Student: This site on a Colicin D immunity protein domain-containing protein from Opitutus sp. ER46 mixes acidic, basic and greasy side chains. How can a nanobody satisfy all three? Here are the sequences, numbered sequentially along each chain rather than by an antibody scheme.

Target: MSRPLGILEEGKMKKIHKDCIKKYIELIGQYDSGDIDASAFEVLYIRKFKRESIDLPKDVFEELDRLFGDVDAYSPDDRDRVIGSIDEGALRMSAKRTLSALRLVCGIT

Starting nanobody: QVQLQESGGGLVQAGGSLRLSCAVSGINLSFYRMYWYRQAPGKQRELVAIIYVNGRADYADSAKGRFTISRDNTKNTVYLQMDNLKPEDTAVYYCNAKEGSDSYWGQGTQVTVSS

The two are predicted to dock like this:
């Protein structure tokens, strides 16, 4: 049996952490499904992550922080020619990978 | 209402330095990517520098190594330190704030570099 993330080794996750992660799953899922566009997702995600007061497990925090970096680097305007910016296709792939990771942590398929 | 106000421009000799400031009101700067653009007479406005929400910075090739963008979120202010100025840097410099589809511009500050 492969060893799961550290928060799963005890056989259960705290309710406060699970509830917090589910709200990220809901937001990222809205973007992944197309219910909100990239501009709305950018505003909502950055504000949610920066205002996060829950001390999340390290592996979860690192995944959310990775997505935060990609959201921050997203440029909707191809005329912005700076190293490190990403386009919407890359943003969608990054969001989908985070969504899948968070669903696994919460046991959602 | 959102206002961006640039200051610190002026006349400087080549090789000199200037520090531009952009005072921001009406929005919380900490949620915005902040940009400096410039526009020389007869030219299109061009990107000079960007500071991301997470604090990283990127520069146009013409600014790398000479210019530094920074911000102070407690003062809601963005800065552009410009060193080793050249006559080619003569332009109106604009501060810009972006979040999602929101984009706000200042009125600009003139920088003139004499040889």
């Amino acid at each position: 049996m492969s060893r799961p993330l550290g928060i799963l080794e005890e056989g259960k996750m705290k309710k406060i952490h699970k509830d917090c992660i589910k709200k990220y799953i809901e937001l990222i899922g809205q973007y992944d499904s197309g219910d909100i566009d990239a501009s709305a997702f950018e505003v909502l995600y950055i504000r949610k992550f920066k205002r996060e007061s829950i001390d999340l497990p390290k592996d979860v925090f690192e995944e959310l922080d990775r997505l935060f970096g990609d959201v921050d680097a997203y440029s909707p305007d191809d005329r912005d020619r700076v190293i490190g910016s990403i386009d919407e296709g890359a943003l969608r792939m990054s969001a989908k990978r985070t969504l899948s990771a968070l669903r696994l942590v919460c046991g959602i398929t | 209402q959102v206002q961006l106000q640039e200051s610190g421009g002026g006349l400087v000799q080549a090789g000199g330095s200037l520090r531009l400031s952009c005072a921001v009101s009406g929005i919380n700067l900490s949620f915005y990517r902040m940009y400096w653009y410039r526009q020389a007479p007869g030219k299109q406005r061009e990107l000079v520098a960007i500071i991301y929400v997470n604090g990283r910075a990127d520069y146009a090739d013409s600014a790398k190594g000479r210019f530094t963008i920074s911000r102070d979120n407690t003062k809601n202010t963005v800065y552009l330190q410009m060193d080793n100025l050249k006559p080619e840097d003569t332009a109106v410099y604009y501060c810009n704030a972006k979040e999602g589809s929101d984009s706000y511009w200042g009125q600009g500050t003139q920088v003139t570099v004499s040889s």

Tutor: We can compare each mutant with the parent, the best design so far. Every structure and outcome here is a prediction, and nothing comes from measurement.

Student: What does G100N do? The binder's Gly100, in CDR3, makes a backbone hydrogen bond to the target's Glu42.

Tutor: The mutant ranks far lower. Asn100 rests against the target's Ser39, and the hydrogen bond is gone. There may be little room for a side chain here.

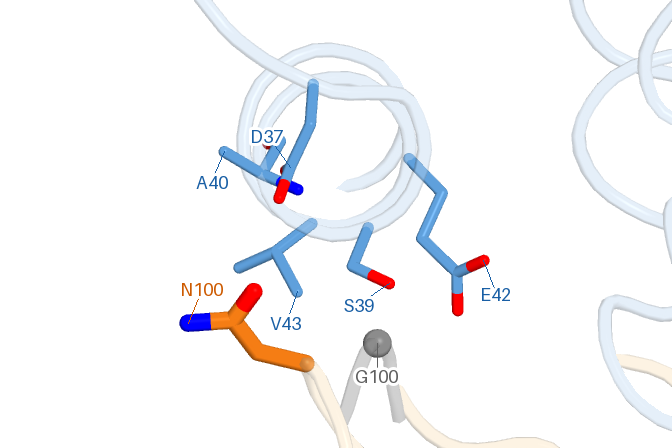
G100N near the target's Ser39 and Glu42, with the old side chain gray, the new one orange and target residues blue. Each close-up shows one of several predicted models, with close polar atoms joined by dashes; some don't hold up in repeat predictions, and the text doesn't count them.

Student: And G100L/S101N? Gly100's neighbor Ser101 only grazes the target's Ser39.

Tutor: The predicted effect is strongly negative, and no reliable binding arrangement emerges. Crowding at 100 would fit, but the two substitutions cannot be separated.

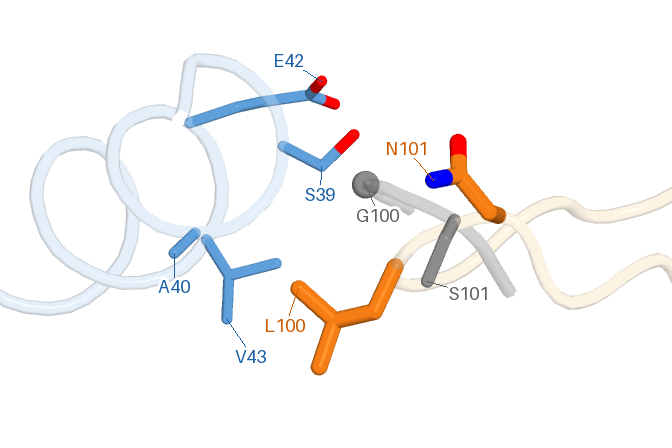
G100L/S101N overlaid on the parent's pose, beside the target's Ser39, Glu42 and Val43.

Student: What about R33S/R56S? In CDR1, Arg33 forms a salt bridge with the target's Glu42 and hydrogen bonds to the backbone of Asp72 and Tyr74. In CDR2, Arg56 brushes the target's Ala73.

Tutor: It ranks far lower, with no dependable pose. Serine is short and uncharged, so it probably cannot replace Arg33's bonds, though the other substitution may contribute.

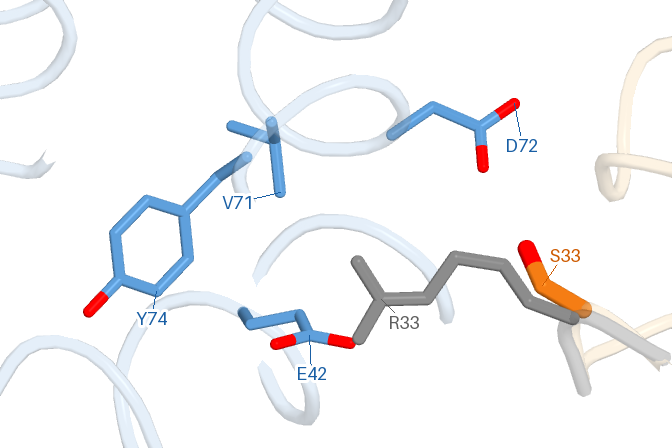
R33S overlaid on the parent's pose, near the target's Glu42, Asp72 and Tyr74.

Student: How does R33K/N54S fare? Besides Arg33, it changes Asn54 in CDR2, which lies against the target's Phe68 and bonds through its backbone to Asp72.

Tutor: The predicted effect is positive, and this becomes the parent. Lys33 keeps arginine's bonds and also packs against Asp72. Ser54 keeps asparagine's contacts and adds a side-chain hydrogen bond to Asp72. Either gain might outweigh the losses, which are the binder's Val53 packing on Asp72 and Gly100 bonding to Glu42.

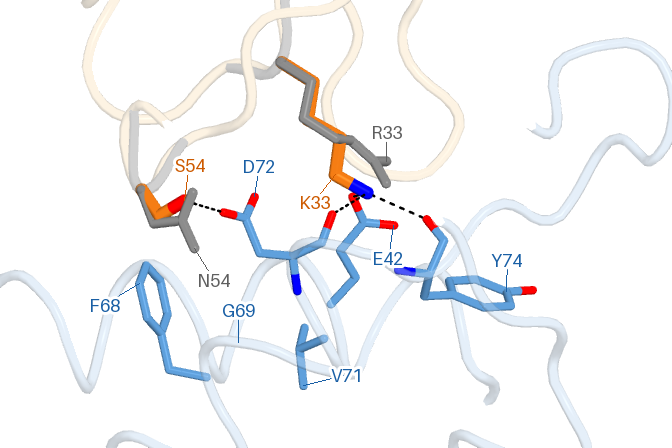
R33K/N54S with the target's Glu42, Phe68, Asp72 and Tyr74.

Student: What happens with V53T? Val53 sits against the target's Ile46, Lys50 and Phe68, with a backbone hydrogen bond to Asp72.

Tutor: This ranks higher and is carried forward. Thr53 gives up packing on Lys50 and Phe68, but gains a backbone bond to Lys50, plus packing and a side-chain bond with Asp72. The binder's Ser30 now bonds to Lys50, and its Lys33 to the target's Val71 backbone. Threonine is shaped like valine, so its hydroxyl likely makes the difference.

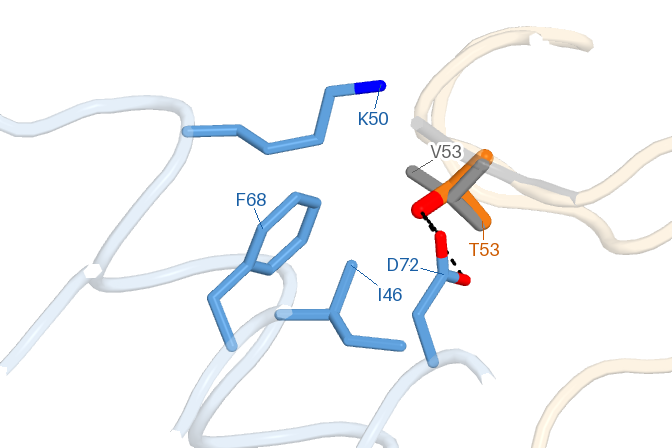
V53T among the target's Ile46, Lys50, Phe68 and Asp72.

Student: And R56T/G100Q? Arg56 now skims the target's Ala73 and Gly84, while Gly100 lies lightly against Ser39, Glu42 and Val43.

Tutor: The predicted effect is strongly negative, and the pose is uncertain. A side chain at 100 is again suspect, although Arg56 changes too.

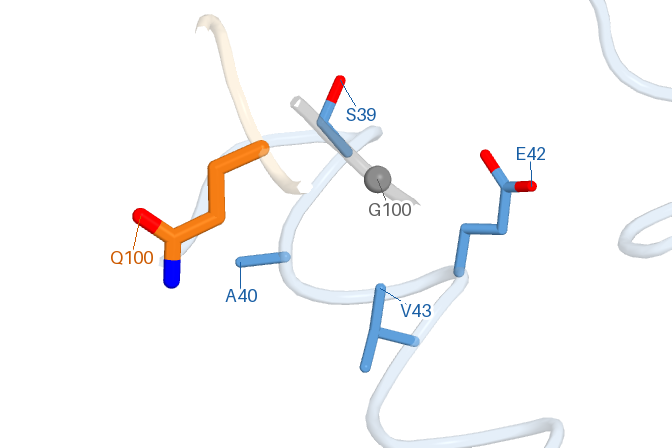
G100Q near the target's Ser39, Ala40, Glu42 and Val43.

Student: What of I50T/E99I? The binder's Ile50, in CDR2, just reaches the target's Val82. Glu99, in CDR3, packs against the target's Val43 and pairs with Arg47.

Tutor: It falls far lower in rank, with no trustworthy pose. Isoleucine cannot form that salt bridge, but its branched shape or the change at 50 could equally be responsible.

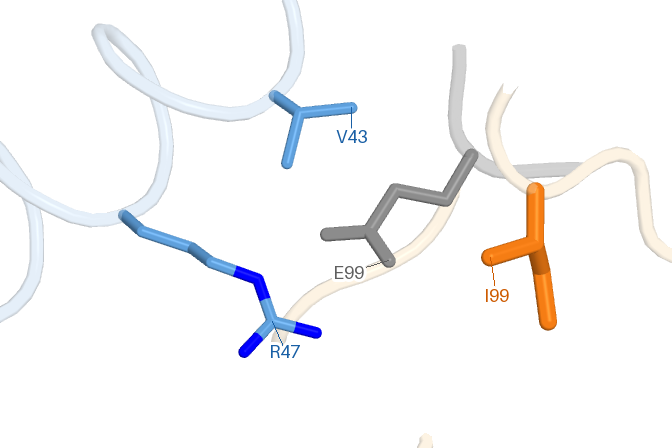
E99I overlaid on the parent's pose, by the target's Val43 and Arg47.

Student: How about R56S/G100R, at those two lightly touching positions?

Tutor: This ranks far lower, and the model cannot place it with confidence. Even a positive charge near the target's Glu42 brings no rescue, perhaps because arginine is too bulky, though R56S clouds the reading.

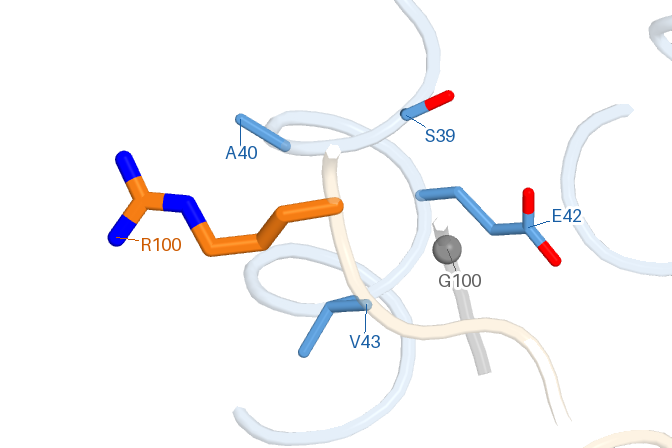
G100R near the target's Ser39, Glu42 and Val43.

Student: What does E99A do, given Glu99's contacts with the target's Val43 and Arg47?

Tutor: The predicted effect is about neutral, so the parent stays. Ala99 only grazes Glu42 and Val43. The binder's Gly100 regains its bond to Glu42, while Lys33 loses the one to Val71. The salt bridge seems dispensable, so its loss alone is unlikely to explain I50T/E99I.

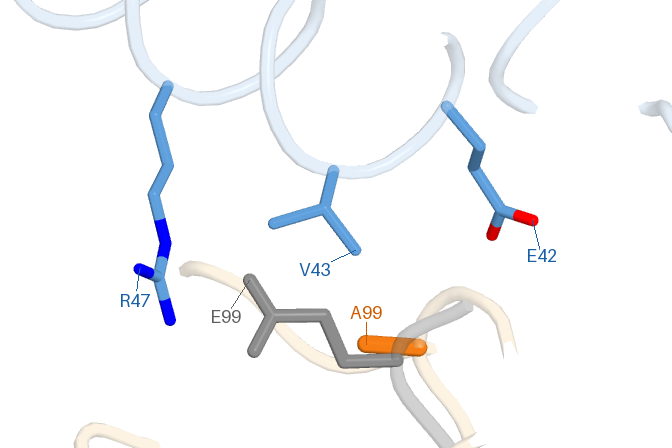
E99A with the target's Glu42, Val43 and Arg47.

Student: And T53K/S101D? Thr53 touches the target's Ile46 and bonds to Lys50 and Asp72, while Ser101 brushes Ser39.

Tutor: The predicted effect is large and negative. Lys53 loses the hydroxyl bond to Asp72 and pairs with Glu42, while the binder's Lys33 loses both Glu42 and Val71. Asp101 bonds to Ser39 but sits near the target's Asp37. Competition between the lysines and repulsion between the aspartates are both plausible costs.

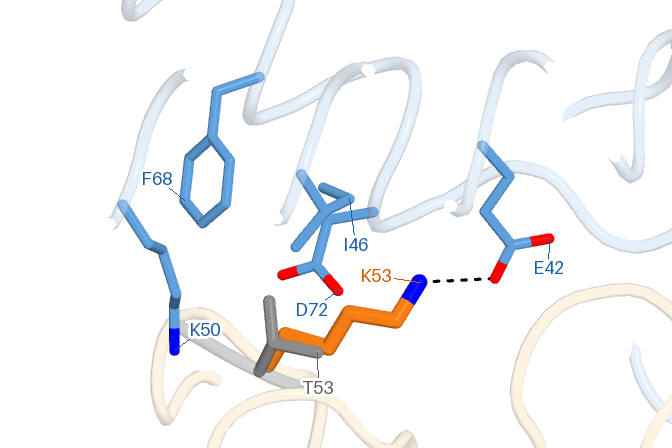
T53K among the target's Glu42, Ile46, Lys50 and Asp72.

Student: What about S54V? Ser54 rests on the target's Phe68 and bonds to Asp72 through both backbone and side chain.

Tutor: The mutant ranks far lower. Val54 keeps the packing and the backbone bond but has no hydroxyl for Asp72. That loss probably matters, and branching may also fit poorly.

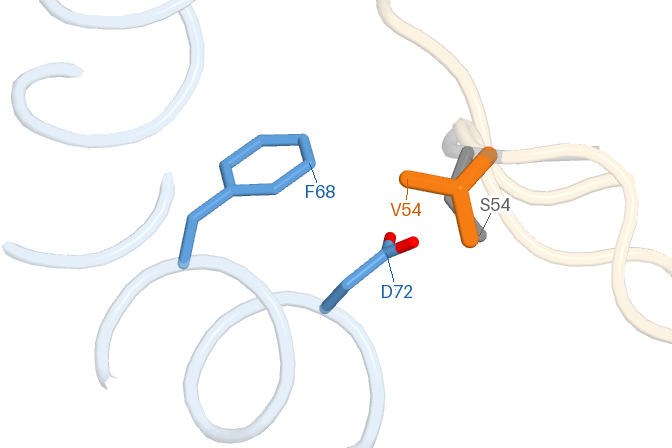
S54V beside the target's Phe68 and Asp72.

Student: How does Y35Q/S54T do? It changes the same serine, along with CDR1's Tyr35, which just reaches the target's Asp80.

Tutor: Here the predicted effect is strongly negative. Thr54 keeps serine's contacts and adds packing on Asp72, Gln35 makes no lasting contact, and Lys33 lets go of Val71. The contacts don't explain so large a drop. Branching at 54 or losing the ring at 35 might.

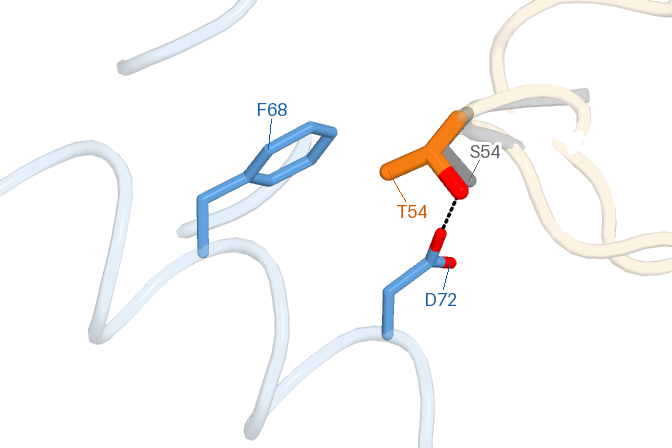
S54T beside the target's Phe68 and Asp72.

Student: And T53W/S54H, where both old residues hydrogen bond to the target's Asp72?

Tutor: It ranks far lower, and no convincing pose is found. Two rings replace two small hydroxyl side chains, which likely crowds this stretch of CDR2.

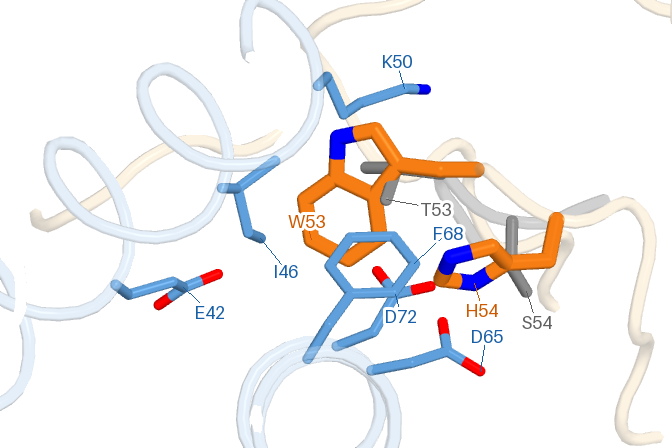
T53W/S54H overlaid on the parent's pose, near the target's Ile46, Phe68 and Asp72.

Student: What does R56L do? Arg56 has only its faint contacts with the target's Ala73 and Gly84.

Tutor: The predicted effect is negative. Leu56 holds no steady contact, and the binder's Lys33 loses Val71. This acidic part of the target may favor a positive charge nearby, even without a salt bridge.

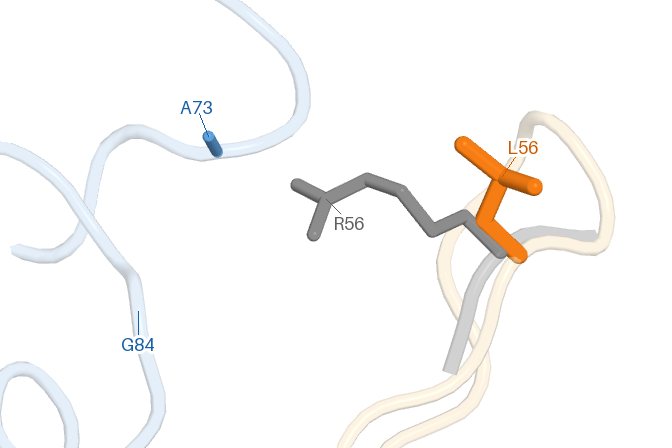
R56L near the target's Ala73 and Gly84.

Student: What about T53I? Thr53 has its packing on the target's Ile46 and Asp72, and its bonds to Lys50 and Asp72.

Tutor: That ranks lower. Ile53 packs more widely, adding Lys50 and Phe68, but of its hydrogen bonds only the backbone one to Asp72 remains. The binder's Ser30 loses Lys50, Lys33 loses Val71 and Ser54 leaves Phe68. As with valine, greasy contact seems worth less here than a hydroxyl.

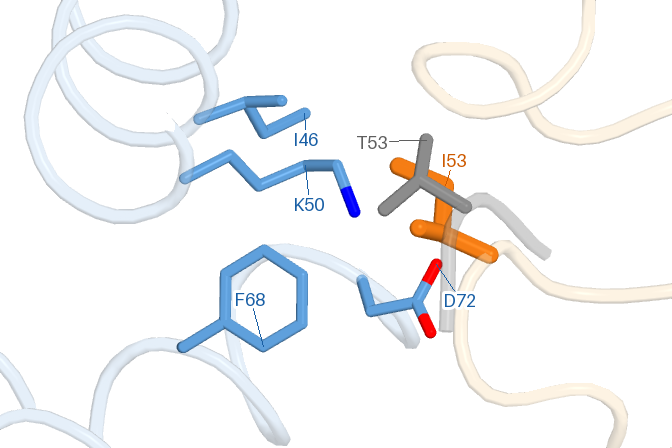
T53I among the target's Ile46, Lys50, Phe68 and Asp72.

Student: And R56K, at the arginine skimming the target's Ala73 and Gly84?

Tutor: It ranks about level, and the parent is kept. Lys56 grazes only Gly84. Lys33 loses Val71 here too, so that bond hardly explains leucine's decline. Charge, or at least polarity, is the likelier requirement.

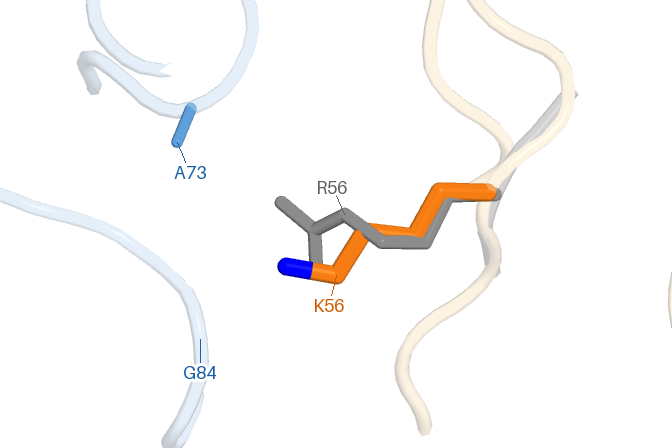
R56K near the target's Ala73 and Gly84.

Student: How does G100V fare, with Gly100 lightly touching the target's Ser39, Glu42 and Val43?

Tutor: The predicted effect is strongly negative. Val100 packs against the target's Ala40, Val43 and Leu44, while the binder's Tyr32 bonds to Arg47 and Lys33 packs on Glu42. But Thr53 loses its backbone bond to Lys50, and Ser54 loses Phe68 and its backbone bond to Asp72. Making room for valine apparently shifts the binder and loosens CDR2.

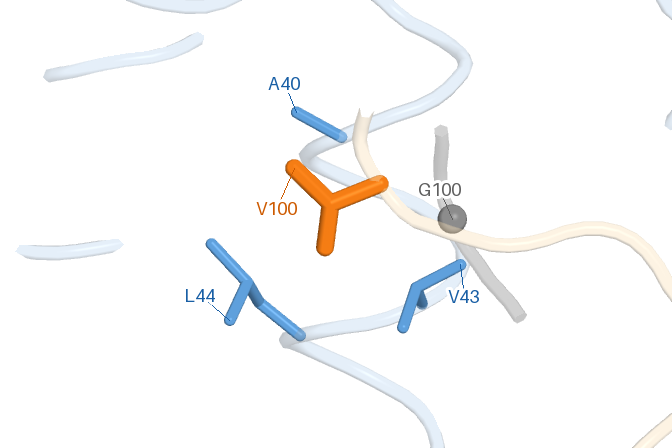
G100V by the target's Ala40, Val43 and Leu44, with the old binder overlaid on the new pose.

Student: What of S30N/Y35D in CDR1? Ser30 makes a backbone bond to the target's Lys50, and Tyr35 grazes Asp80.

Tutor: The mutant ranks lower. Asn30 keeps that bond and adds packing and a side-chain bond to Lys50. Asp35 has no stable contact, and Lys33 loses Val71. Trading a ring for an acid near Asp80 may be the cost, but neither substitution appears alone.

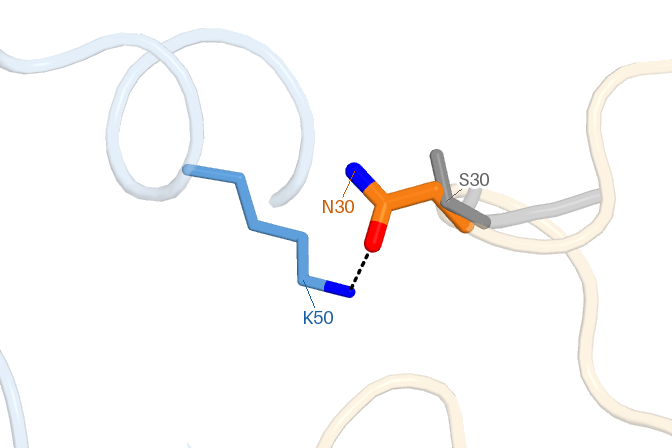
S30N beside the target's Lys50.

Student: And Y52R/S101R? Tyr52, in CDR2, lies against the target's Asp72 and Ala73, while Ser101 brushes Ser39.

Tutor: The predicted effect is positive, making this the new parent. Arg52 keeps the packing and hydrogen bonds to the target's Ser85 and the Asp72 backbone. Arg101 packs on Ser39 and forms a salt bridge with Asp37, while Thr53 stops packing on Asp72. Both arginines plausibly suit this acidic surface, and neither can take sole credit.

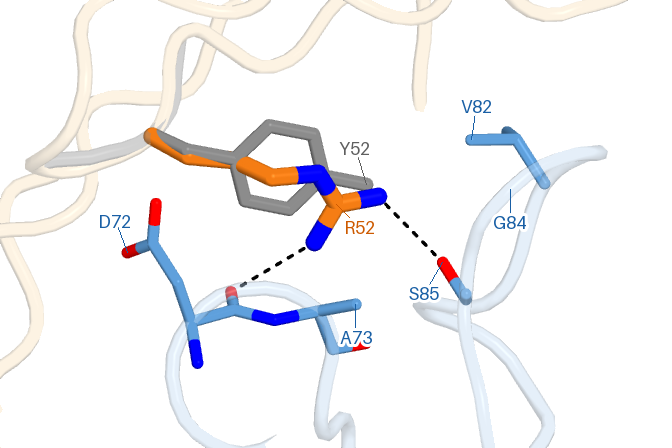
Y52R with the target's Asp72, Ala73 and Ser85.

Student: Which design is best overall?

Tutor: That one, carrying R33K/Y52R/V53T/N54S/S101R. It ranks far higher than the start, and its interface is predicted with confidence.

Final nanobody: QVQLQESGGGLVQAGGSLRLSCAVSGINLSFYKMYWYRQAPGKQRELVAIIRTSGRADYADSAKGRFTISRDNTKNTVYLQMDNLKPEDTAVYYCNAKEGRDSYWGQGTQVTVSS

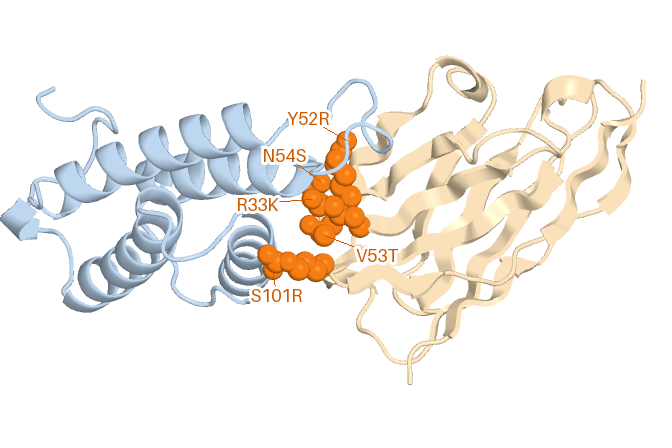
The final complex, with the target pale blue, the binder pale orange and side chains that differ from the start as orange spheres.

Student: So what does this target want from a binder?

Tutor: The predictions favor hydrogen bond donors around the target's Asp72 and positive charges facing its acids. On the binder, that means lysine or arginine at 33 for Glu42 and the nearby backbone, threonine at 53 and serine at 54. Arginines at 52 and 101 are favored as a pair, and position 56 does best with a basic residue.

The modelled interface also has the binder's Phe31 against the target's Arg47, Lys50 and Arg51, its Tyr37 and Lys98 on Asp80, and its Leu47 on Asp80 and Val82, though no mutant tests these. Position 99 accepts alanine as readily as glutamate.

The predictions argue against replacing Gly100, even though it makes little contact, and against greasy or bulky residues at 53 and 54. With less certainty, they also disfavor replacing the binder's Tyr35 or placing an acid beside the target's Asp37.